The target is a DUF4304 domain-containing protein from Nocardia.

Target sequence: MDRAVQVVRAANEFEWSWTAEDLPAFAASVGWTLVDVGKEYPGLVTDFEVNRPDTTAFVSVPPAPFPRGQLNHLDFDVTDVVLDDPDVKPALNAVFDEFVQRVFETVRQRPTGWWVEPTRGLRWDLSSLVLEVTVSDRSVWVGLINPAYQQWNEEIARIVEQQQEDEEDEEDED

Starting minibinder: RRFRFFFRRRFSDDELARAFFEYYFRQARKAFGSSGRSPGEMIRYLRKAFRFLVSRFGFDEETVERIRRRFERRLRR

Computed backbone of the complex, before any changes:
């Protein structure tokens, strides 16, 4: 947990350009290892003592409404990933509660948003990144998100919601 | 529907299909966790998203199929 909080601090202080070049630069700043460079799914390996220390990095490739090489988000687990064991949920919730309290103390601002479905999460809109912390039935994990990409996801969410409302209205009109 | 036409004027159907599918991929990760170690649930969800994108948003089926297959390969690694 202490290392994950240090990584959040480093991410908050990092000068994000939101290009794939951020991957080696961020890895150097936190002592992580760059893997699969030039491959379909590049990423970093964390120094966390977890069973899934690999990250998930999403770099834009055509076709996409973003330039080739734009870094959209970088995700990593701060706990072990445990499958098909409902007994871990209370422990994961306790880790989440402690971790987000320490994140709050580190970034020194209140969360900008939260949700409870389909899982529980908190979001901070920071100066150069969007930080998300999520607890699922399987792990606690962090997303470091390009603000422009987050804005796109919000636009898509509004379109999807409107499409569902249009379906309901079309049924009523007919 | 008007906002779908606005996006289509600025971006190709392939670009929008990719963006919408990535949105659903992020929703699946929120629902099923960040790891690809439970691919069955994520694959089923992504296949539903595929059908929804083709049937309701009118995206080209071959395009969305290519995108879906790339993400499924990622889950199997």
């Amino acid at each position: 947990m202490d290392r994950a909080v240090q990584v959040v601090r480093a991410a908050n202080e990092f000068e994000w350009s939101w290009t794939a070049e951020d991957l080696p630069a961020f890895a150097a700043s936190v002592g992580w290892t760059l893997v699969d460079v030039g491959k379909e799914y590049p990423g970093l390996v964390t120094d966390f003592e977890v069973n899934r220390p690999d990250t998930t990095a999403f770099v834009s490739v055509p076709p996409a409404p973003f330039p080739r090489g734009q870094l959209n988000h970088l995700d990593f687990d701060v706990t072990d990933v445990v499958l098909d064991d409902p007994d871990v949920k209370p422990a994961l919730n306790a880790v989440f509660d402690e971790f987000v309290q320490r994140v709050f103390e580190t970034v020194r601002q209140r969360p900008t948003g939260w949700w409870v479905e389909p899982t529980r999460g908190l979001r901070w809109d920071l100066s150069s990144l969007v930080l998300e912390v999520t607890v699922s039935d399987r792990s606690v994990w962090v997303g470091l998100i390009n603000p422009a990409y987050q804005q796109w996801n919000e636009e898509i969410a509004r379109i999807v919601e409107q499409q569902q409302e249009d379906e309901e209205d079309e049924e009523d009109e007919d | 529907r008007r906002f779908r036409f606005f996006f289509r004027r600025r971006f190709s159907d392939d670009e929008l299909a990719r963006a919408f599918f990535e949105y659903y991929f992020r929703q699946a990760r929120k629902a099923f966790g960040s790891s690809g170690r439970s691919p069955g649930e994520m694959i089923r969800y992504l296949r539903k998203a595929f059908r929804f994108l083709v049937s309701r948003f009118g995206f080209d089926e071959e395009t969305v199929e290519r995108i879906r297959r790339r993400f499924e390969r990622r889950l199997r690694r």

Every structure here is computed, and every verdict on binding comes from a prediction of the interface rather than a measurement.

## Round 1: Asp14, Glu15 and Arg18

Asp14→Trp + Glu15→Tyr + Arg18→Glu changed three residues in the binder's second helix, which together lay against the target's Pro63–Ala64–Pro65 loop. Computed binding fell sharply, and the model could no longer place the binder reliably. Two large rings may have crowded the loop, though no single mutation could be blamed. The starting design remained the reference, the best so far.

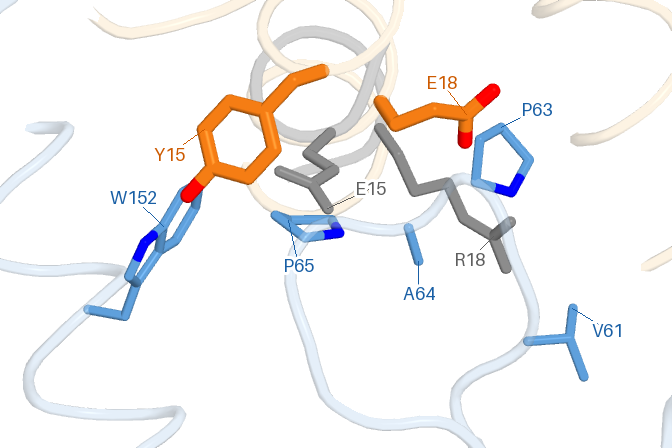
Glu15→Tyr and Arg18→Glu near target Pro63, Ala64 and Pro65, with old side chains in gray, new ones in orange and target residues in blue. Only one of the repeated predictions is pictured each time, with dashes for its possible hydrogen bonds; the discussion ignores those that don't recur across predictions.

## Round 2: Glu22, Phe32 and Arg74

Before Glu22→Trp + Phe32→Asp + Arg74→His, Glu22 hydrogen-bonded to target Tyr149, Phe32's backbone bonded to target Arg138, and Arg74 rested against target Tyr41 and Phe58. The calculation strongly disfavored the trio, which was dropped. It gave no dependable complex in which to trace the cause.

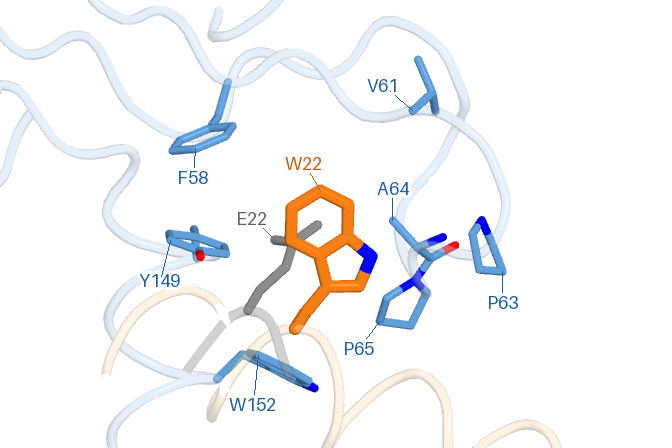
Glu22→Trp with target Phe58, Tyr149 and Trp152.

## Round 3: Glu15 and Ser55

Glu15→Gln + Ser55→Arg paired a residue on the target's proline loop with a third-helix position that had no lasting target contact. By the model, the variant was far less likely to bind, and it was discarded. Its placement was too uncertain for contacts to explain why.

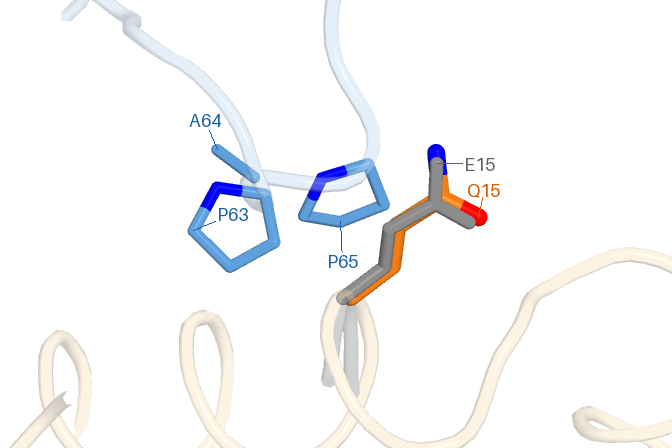
Glu15→Gln beside target Pro63, Ala64 and Pro65.

## Round 4: Arg4 and Ala19

In Arg4→Leu + Ala19→Ser, the first-helix arginine had no regular partner on the target, while the alanine sat against target Pro65 and Trp152. The modelled interface deteriorated, so the reference stood.

Ser19 hydrogen-bonded to Trp152 and touched target Ile156, but binder Arg26 lost its bond to target Gln150, and binder Lys30 its salt bridge to target Glu132. Those losses may have outweighed the gain.

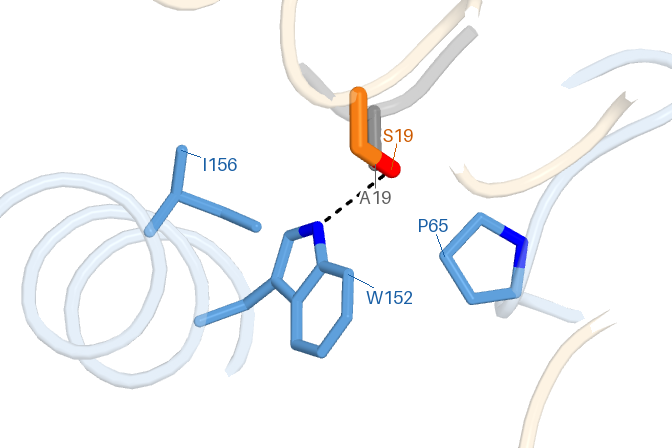
Ala19→Ser among target Pro65, Trp152 and Ile156.

## Round 5: Ala31 and Gly33

Ala31→Tyr + Gly33→His altered the end of the second helix and the following loop. Ala31 touched target Pro118, and Gly33 grazed target Ser136 and Trp141. The predicted effect was strongly negative, and neither mutation was kept. No reliable arrangement emerged, perhaps because this corner lacked room for one or both rings.

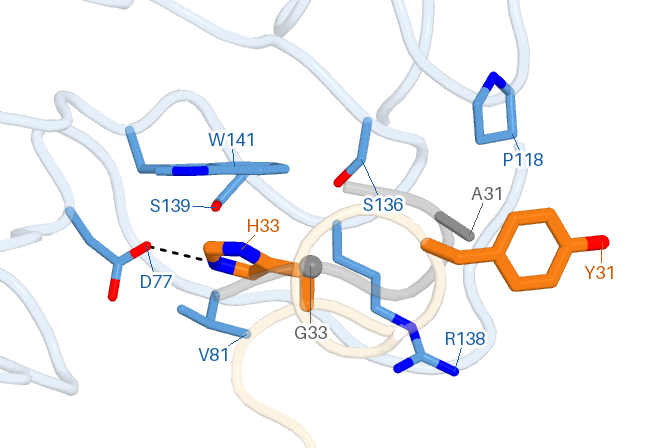
Ala31→Tyr and Gly33→His near target Pro118, Ser136 and Trp141.

## Round 6: Arg18, Ala19 and Arg37

Next came Arg18→Tyr + Ala19→Ser + Arg37→Trp. Arg18 touched target Ala64, Ala19 met target Pro65 and Trp152, and the loop residue Arg37 lay against target Leu83 and the like-charged Arg52. Computed binding went up, and this became the reference.

Tyr18 covered both Pro63 and Ala64 of the target, Ser19 again bonded to Trp152, and Trp37 only brushed target Arg138. Aromatic rings pair well with proline, and removing a positive charge beside Arg52 plausibly eased repulsion. The credit could not be divided, though round 4 suggested that Ser19 was no guarantee of a gain.

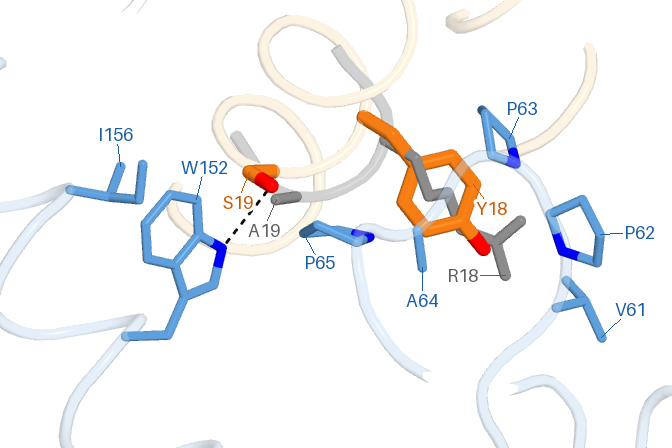
Arg18→Tyr and Ala19→Ser against target Pro63, Ala64, Trp152 and Ile156.

## Round 7: Ala31 and Arg56

Ala31→Arg + Arg56→Asn replaced the alanine beside target Pro118 and a third-helix arginine that contacted target Gln163 and Glu167. The calculation favored the pair, and both were carried forward.

Arg31 kept the Pro118 contact and engaged target Asp137 through a salt bridge and a backbone-to-backbone hydrogen bond. Asn56 touched Gln163 and hydrogen-bonded to Glu167. The new charge pair was an appealing explanation, but either mutation could have contributed.

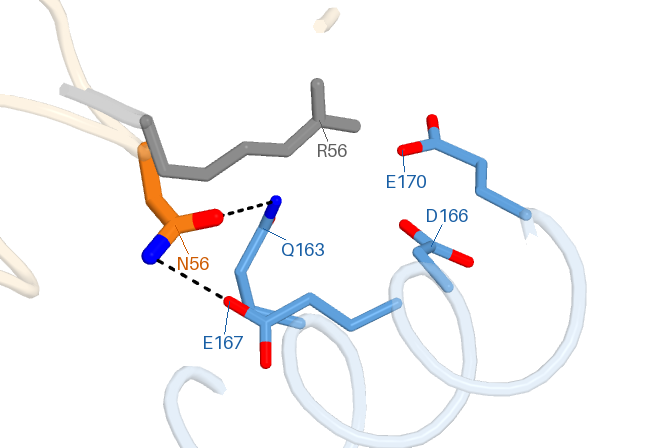
Arg56→Asn near target Gln163 and Glu167.

## Round 8: Arg1, Arg31 and Phe52

With Arg1→Phe + Arg31→Tyr + Phe52→Arg, the binder gave up a fleeting terminal contact, the arginine paired with target Asp137, and a ring resting on target Val160 and Gln163. This version was less likely to bind, by the model, and was set aside.

Tyr31 kept Pro118 but lost Asp137, and the binder's new Arg52 only skimmed target Gln164. Losing a salt bridge and a hydrophobic contact probably both hurt. Since the complex held together with Tyr31, His33 became the likelier culprit in round 5.

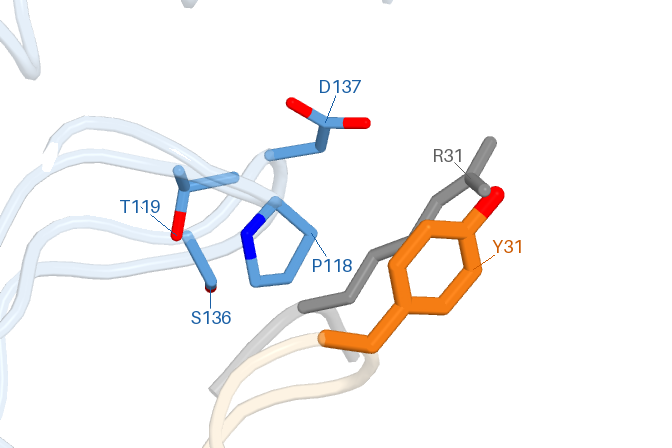
Arg31→Tyr with target Pro118 and Asp137.

## Round 9: Asp14

Asp14→Met changed a single residue touching target Pro63. Computed binding went down, and the aspartate stayed. Methionine made the same contact, so the contacts did not explain the decline. Aspartate often stabilizes the start of a helix, which may have mattered here.

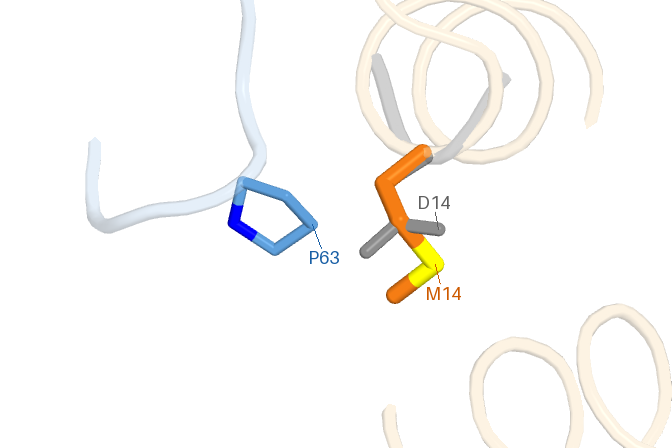
Asp14→Met beside target Pro63.

## Round 10: Arg26 and Gly36

Arg26→Phe + Gly36→Ala involved a well-connected helix residue and a loosely engaged loop glycine. Arg26 formed a salt bridge with target Glu132 and hydrogen bonds to target Gln150 and Asn153. The predicted effect was negative, leaving the reference unchanged.

Phe26 settled against target Phe58, His73 and Tyr149, while Ala36 touched target Leu83 and bonded through its backbone to target Arg138. The added nonpolar contact apparently did not repay the lost polar network, although the alanine's share was unknown.

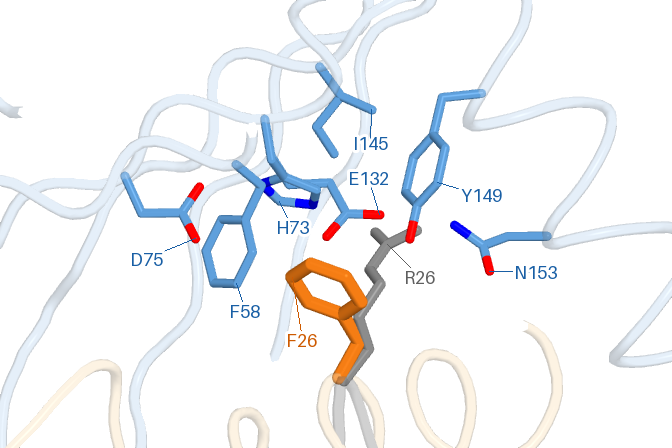
Arg26→Phe among target Phe58, His73, Glu132, Tyr149 and Asn153.

## Round 11: Phe3

Phe3→Trp enlarged a first-helix residue that had no consistent target contact in the reference. Computed binding stayed about level, and the mutation was not adopted. Trp3 reached target Ile159, but this peripheral contact seemed to add little.

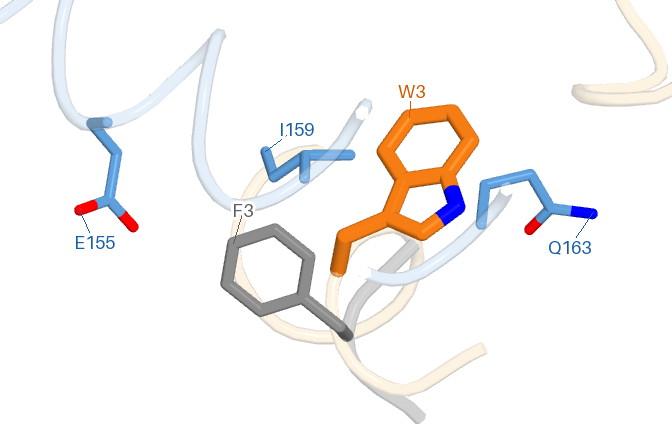
Phe3→Trp near target Glu155, Ile159 and Gln163.

## Round 12: Phe7

Phe7→Leu shrank a side chain lying against target Trp152 and Ile159. The predicted effect was essentially neutral, so Phe7 remained. Leucine kept only the Ile159 contact, suggesting that a smaller hydrophobic residue was enough here.

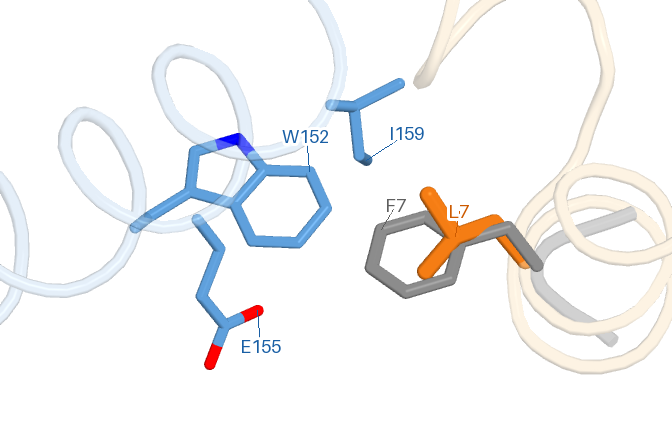
Phe7→Leu with target Trp152 and Ile159.

## Round 13: Trp37

Trp37→Ala removed a large loop side chain that made only glancing contact with target Arg138. The modelled interface improved, giving a new reference.

Ala37 was just as lightly engaged, but binder Ser35 and Gly36 gained backbone hydrogen bonds to target Arg52 and Arg138, respectively, while a few contacts elsewhere disappeared. The smaller residue probably let the loop settle. In hindsight, round 6 had more likely benefited from losing Arg37 than from gaining tryptophan.

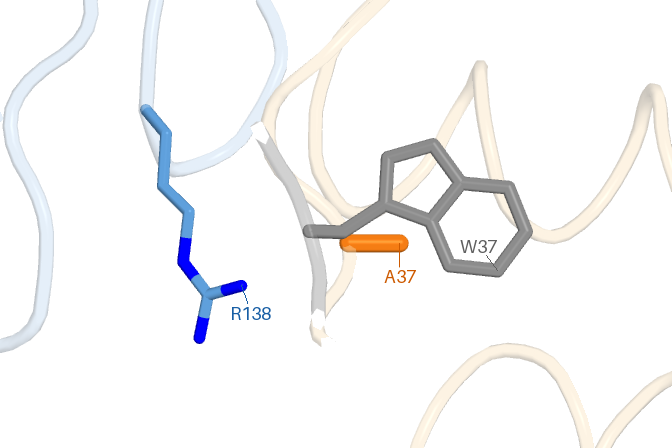
Trp37→Ala near target Arg138.

## Round 14: Glu15 and Lys30

Glu15→Ile + Lys30→Phe made two charged positions hydrophobic. Glu15 touched target Pro65, while Lys30 lay along target Trp115 and Pro118 and bonded through its backbone to target Thr119. The calculation disfavored the pair, and it went no further.

Both replacements kept those contacts, and Phe30 added target Trp141. However, binder Phe11 lost Pro65 and binder Arg29 lost its backbone bond to Trp141, hinting that the new side chains disturbed their neighbors.

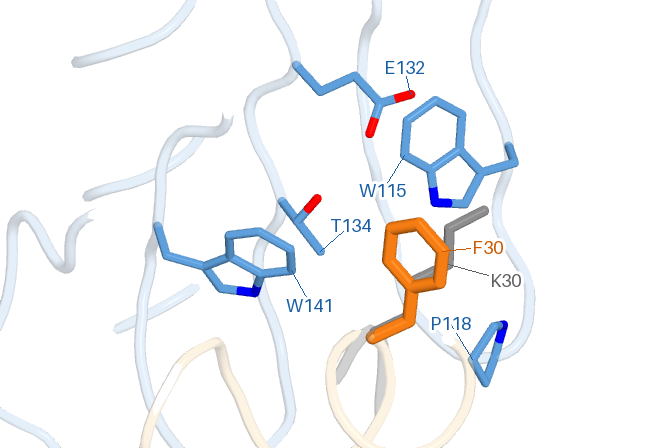
Lys30→Phe among target Trp115, Pro118 and Trp141.

## Round 15: Glu15 and Arg70

In Glu15→Gln + Arg70→Met, the glutamate rested on target Pro65 and the fourth-helix arginine just reached target Pro63. The modelled interface was about as good as before, and the reference was retained.

Gln15 preserved its contact and Met70 leaned against Pro63. Glutamine's acceptability here cast suspicion on Arg55 in round 3, although the surrounding design had since changed.

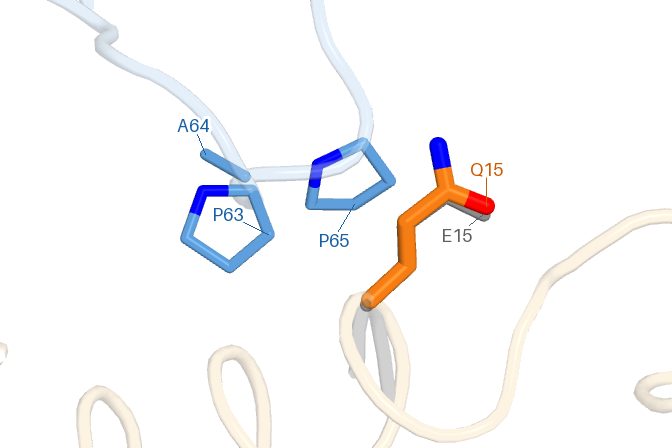
Glu15→Gln alongside target Pro63, Ala64 and Pro65.

## Round 16: Phe7, Gly33 and Glu41

Phe7→Met + Gly33→Leu + Glu41→Ala replaced the ring against target Trp152 and Ile159, a glycine whose backbone bonded to target Ser136, and a glutamate salt-bridged to target Arg138. Computed binding dropped steeply, and all three were rejected.

The model found no trustworthy complex. Position 7 had tolerated leucine, so the lost glycine or salt bridge seemed more suspect. Both variants lacking Gly33 fared very poorly, though neither changed it alone.

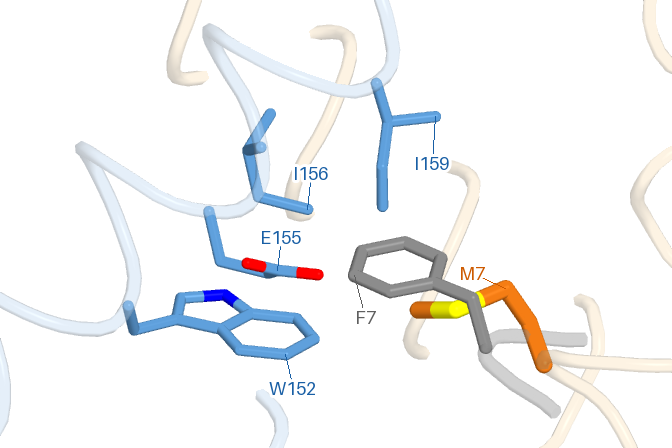
Phe7→Met near target Trp152, Ile156 and Ile159.

## What the target wants

The best design came from round 13 and carried Arg18→Tyr + Ala19→Ser + Ala31→Arg + Arg37→Ala + Arg56→Asn. By the model, it was far more likely to bind than the start, with a confidently predicted interface.

Final minibinder: RRFRFFFRRRFSDDELAYSFFEYYFRQARKRFGSSGASPGEMIRYLRKAFRFLVSNFGFDEETVERIRRRFERRLRR

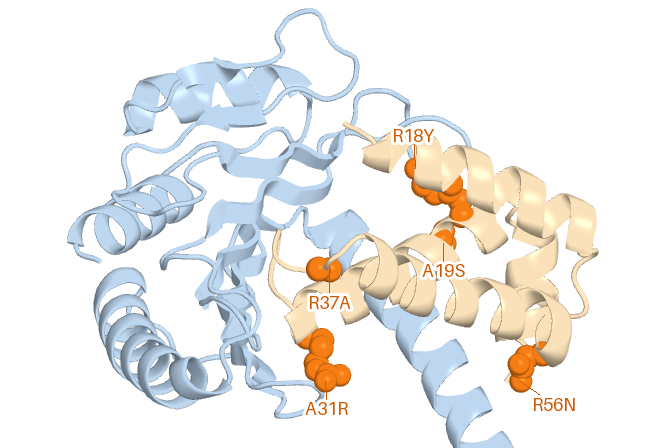
The final complex, with the target in pale blue, the binder in pale orange and side chains that differ from the start as orange spheres.

The predictions favor hydrophobic cover for the target helix bearing Trp152, Ile156, Ile159 and Val160. Binder Phe7, Phe11, Leu16, Phe20, Tyr23, Phe52 and Phe57 supplied it, though most were never varied. At the target's proline loop, the favored combination was binder Asp14, Tyr18 and a glutamate or glutamine at 15, with Ser19 bonding to target Trp152 nearby.

Elsewhere, the predictions favor matched charges: binder Arg26, Arg29 and Arg31 opposite target Glu132, Asp75 and Asp137, and binder Glu41 opposite target Arg138. Binder Asn56 offered a hydrogen bond to target Glu167. The binder loop from 33 to 37 did best with small residues, its backbone bonding to the target and its serines engaging target Asp77.

The calculations argue against bulk at binder positions 33 and 37, a positive charge beside target Arg52, and aromatic rings in place of binder Arg26, Lys30 or Arg31. Most of these cautions rest on combined mutations, but extra hydrophobic contact repeatedly failed to raise predicted binding.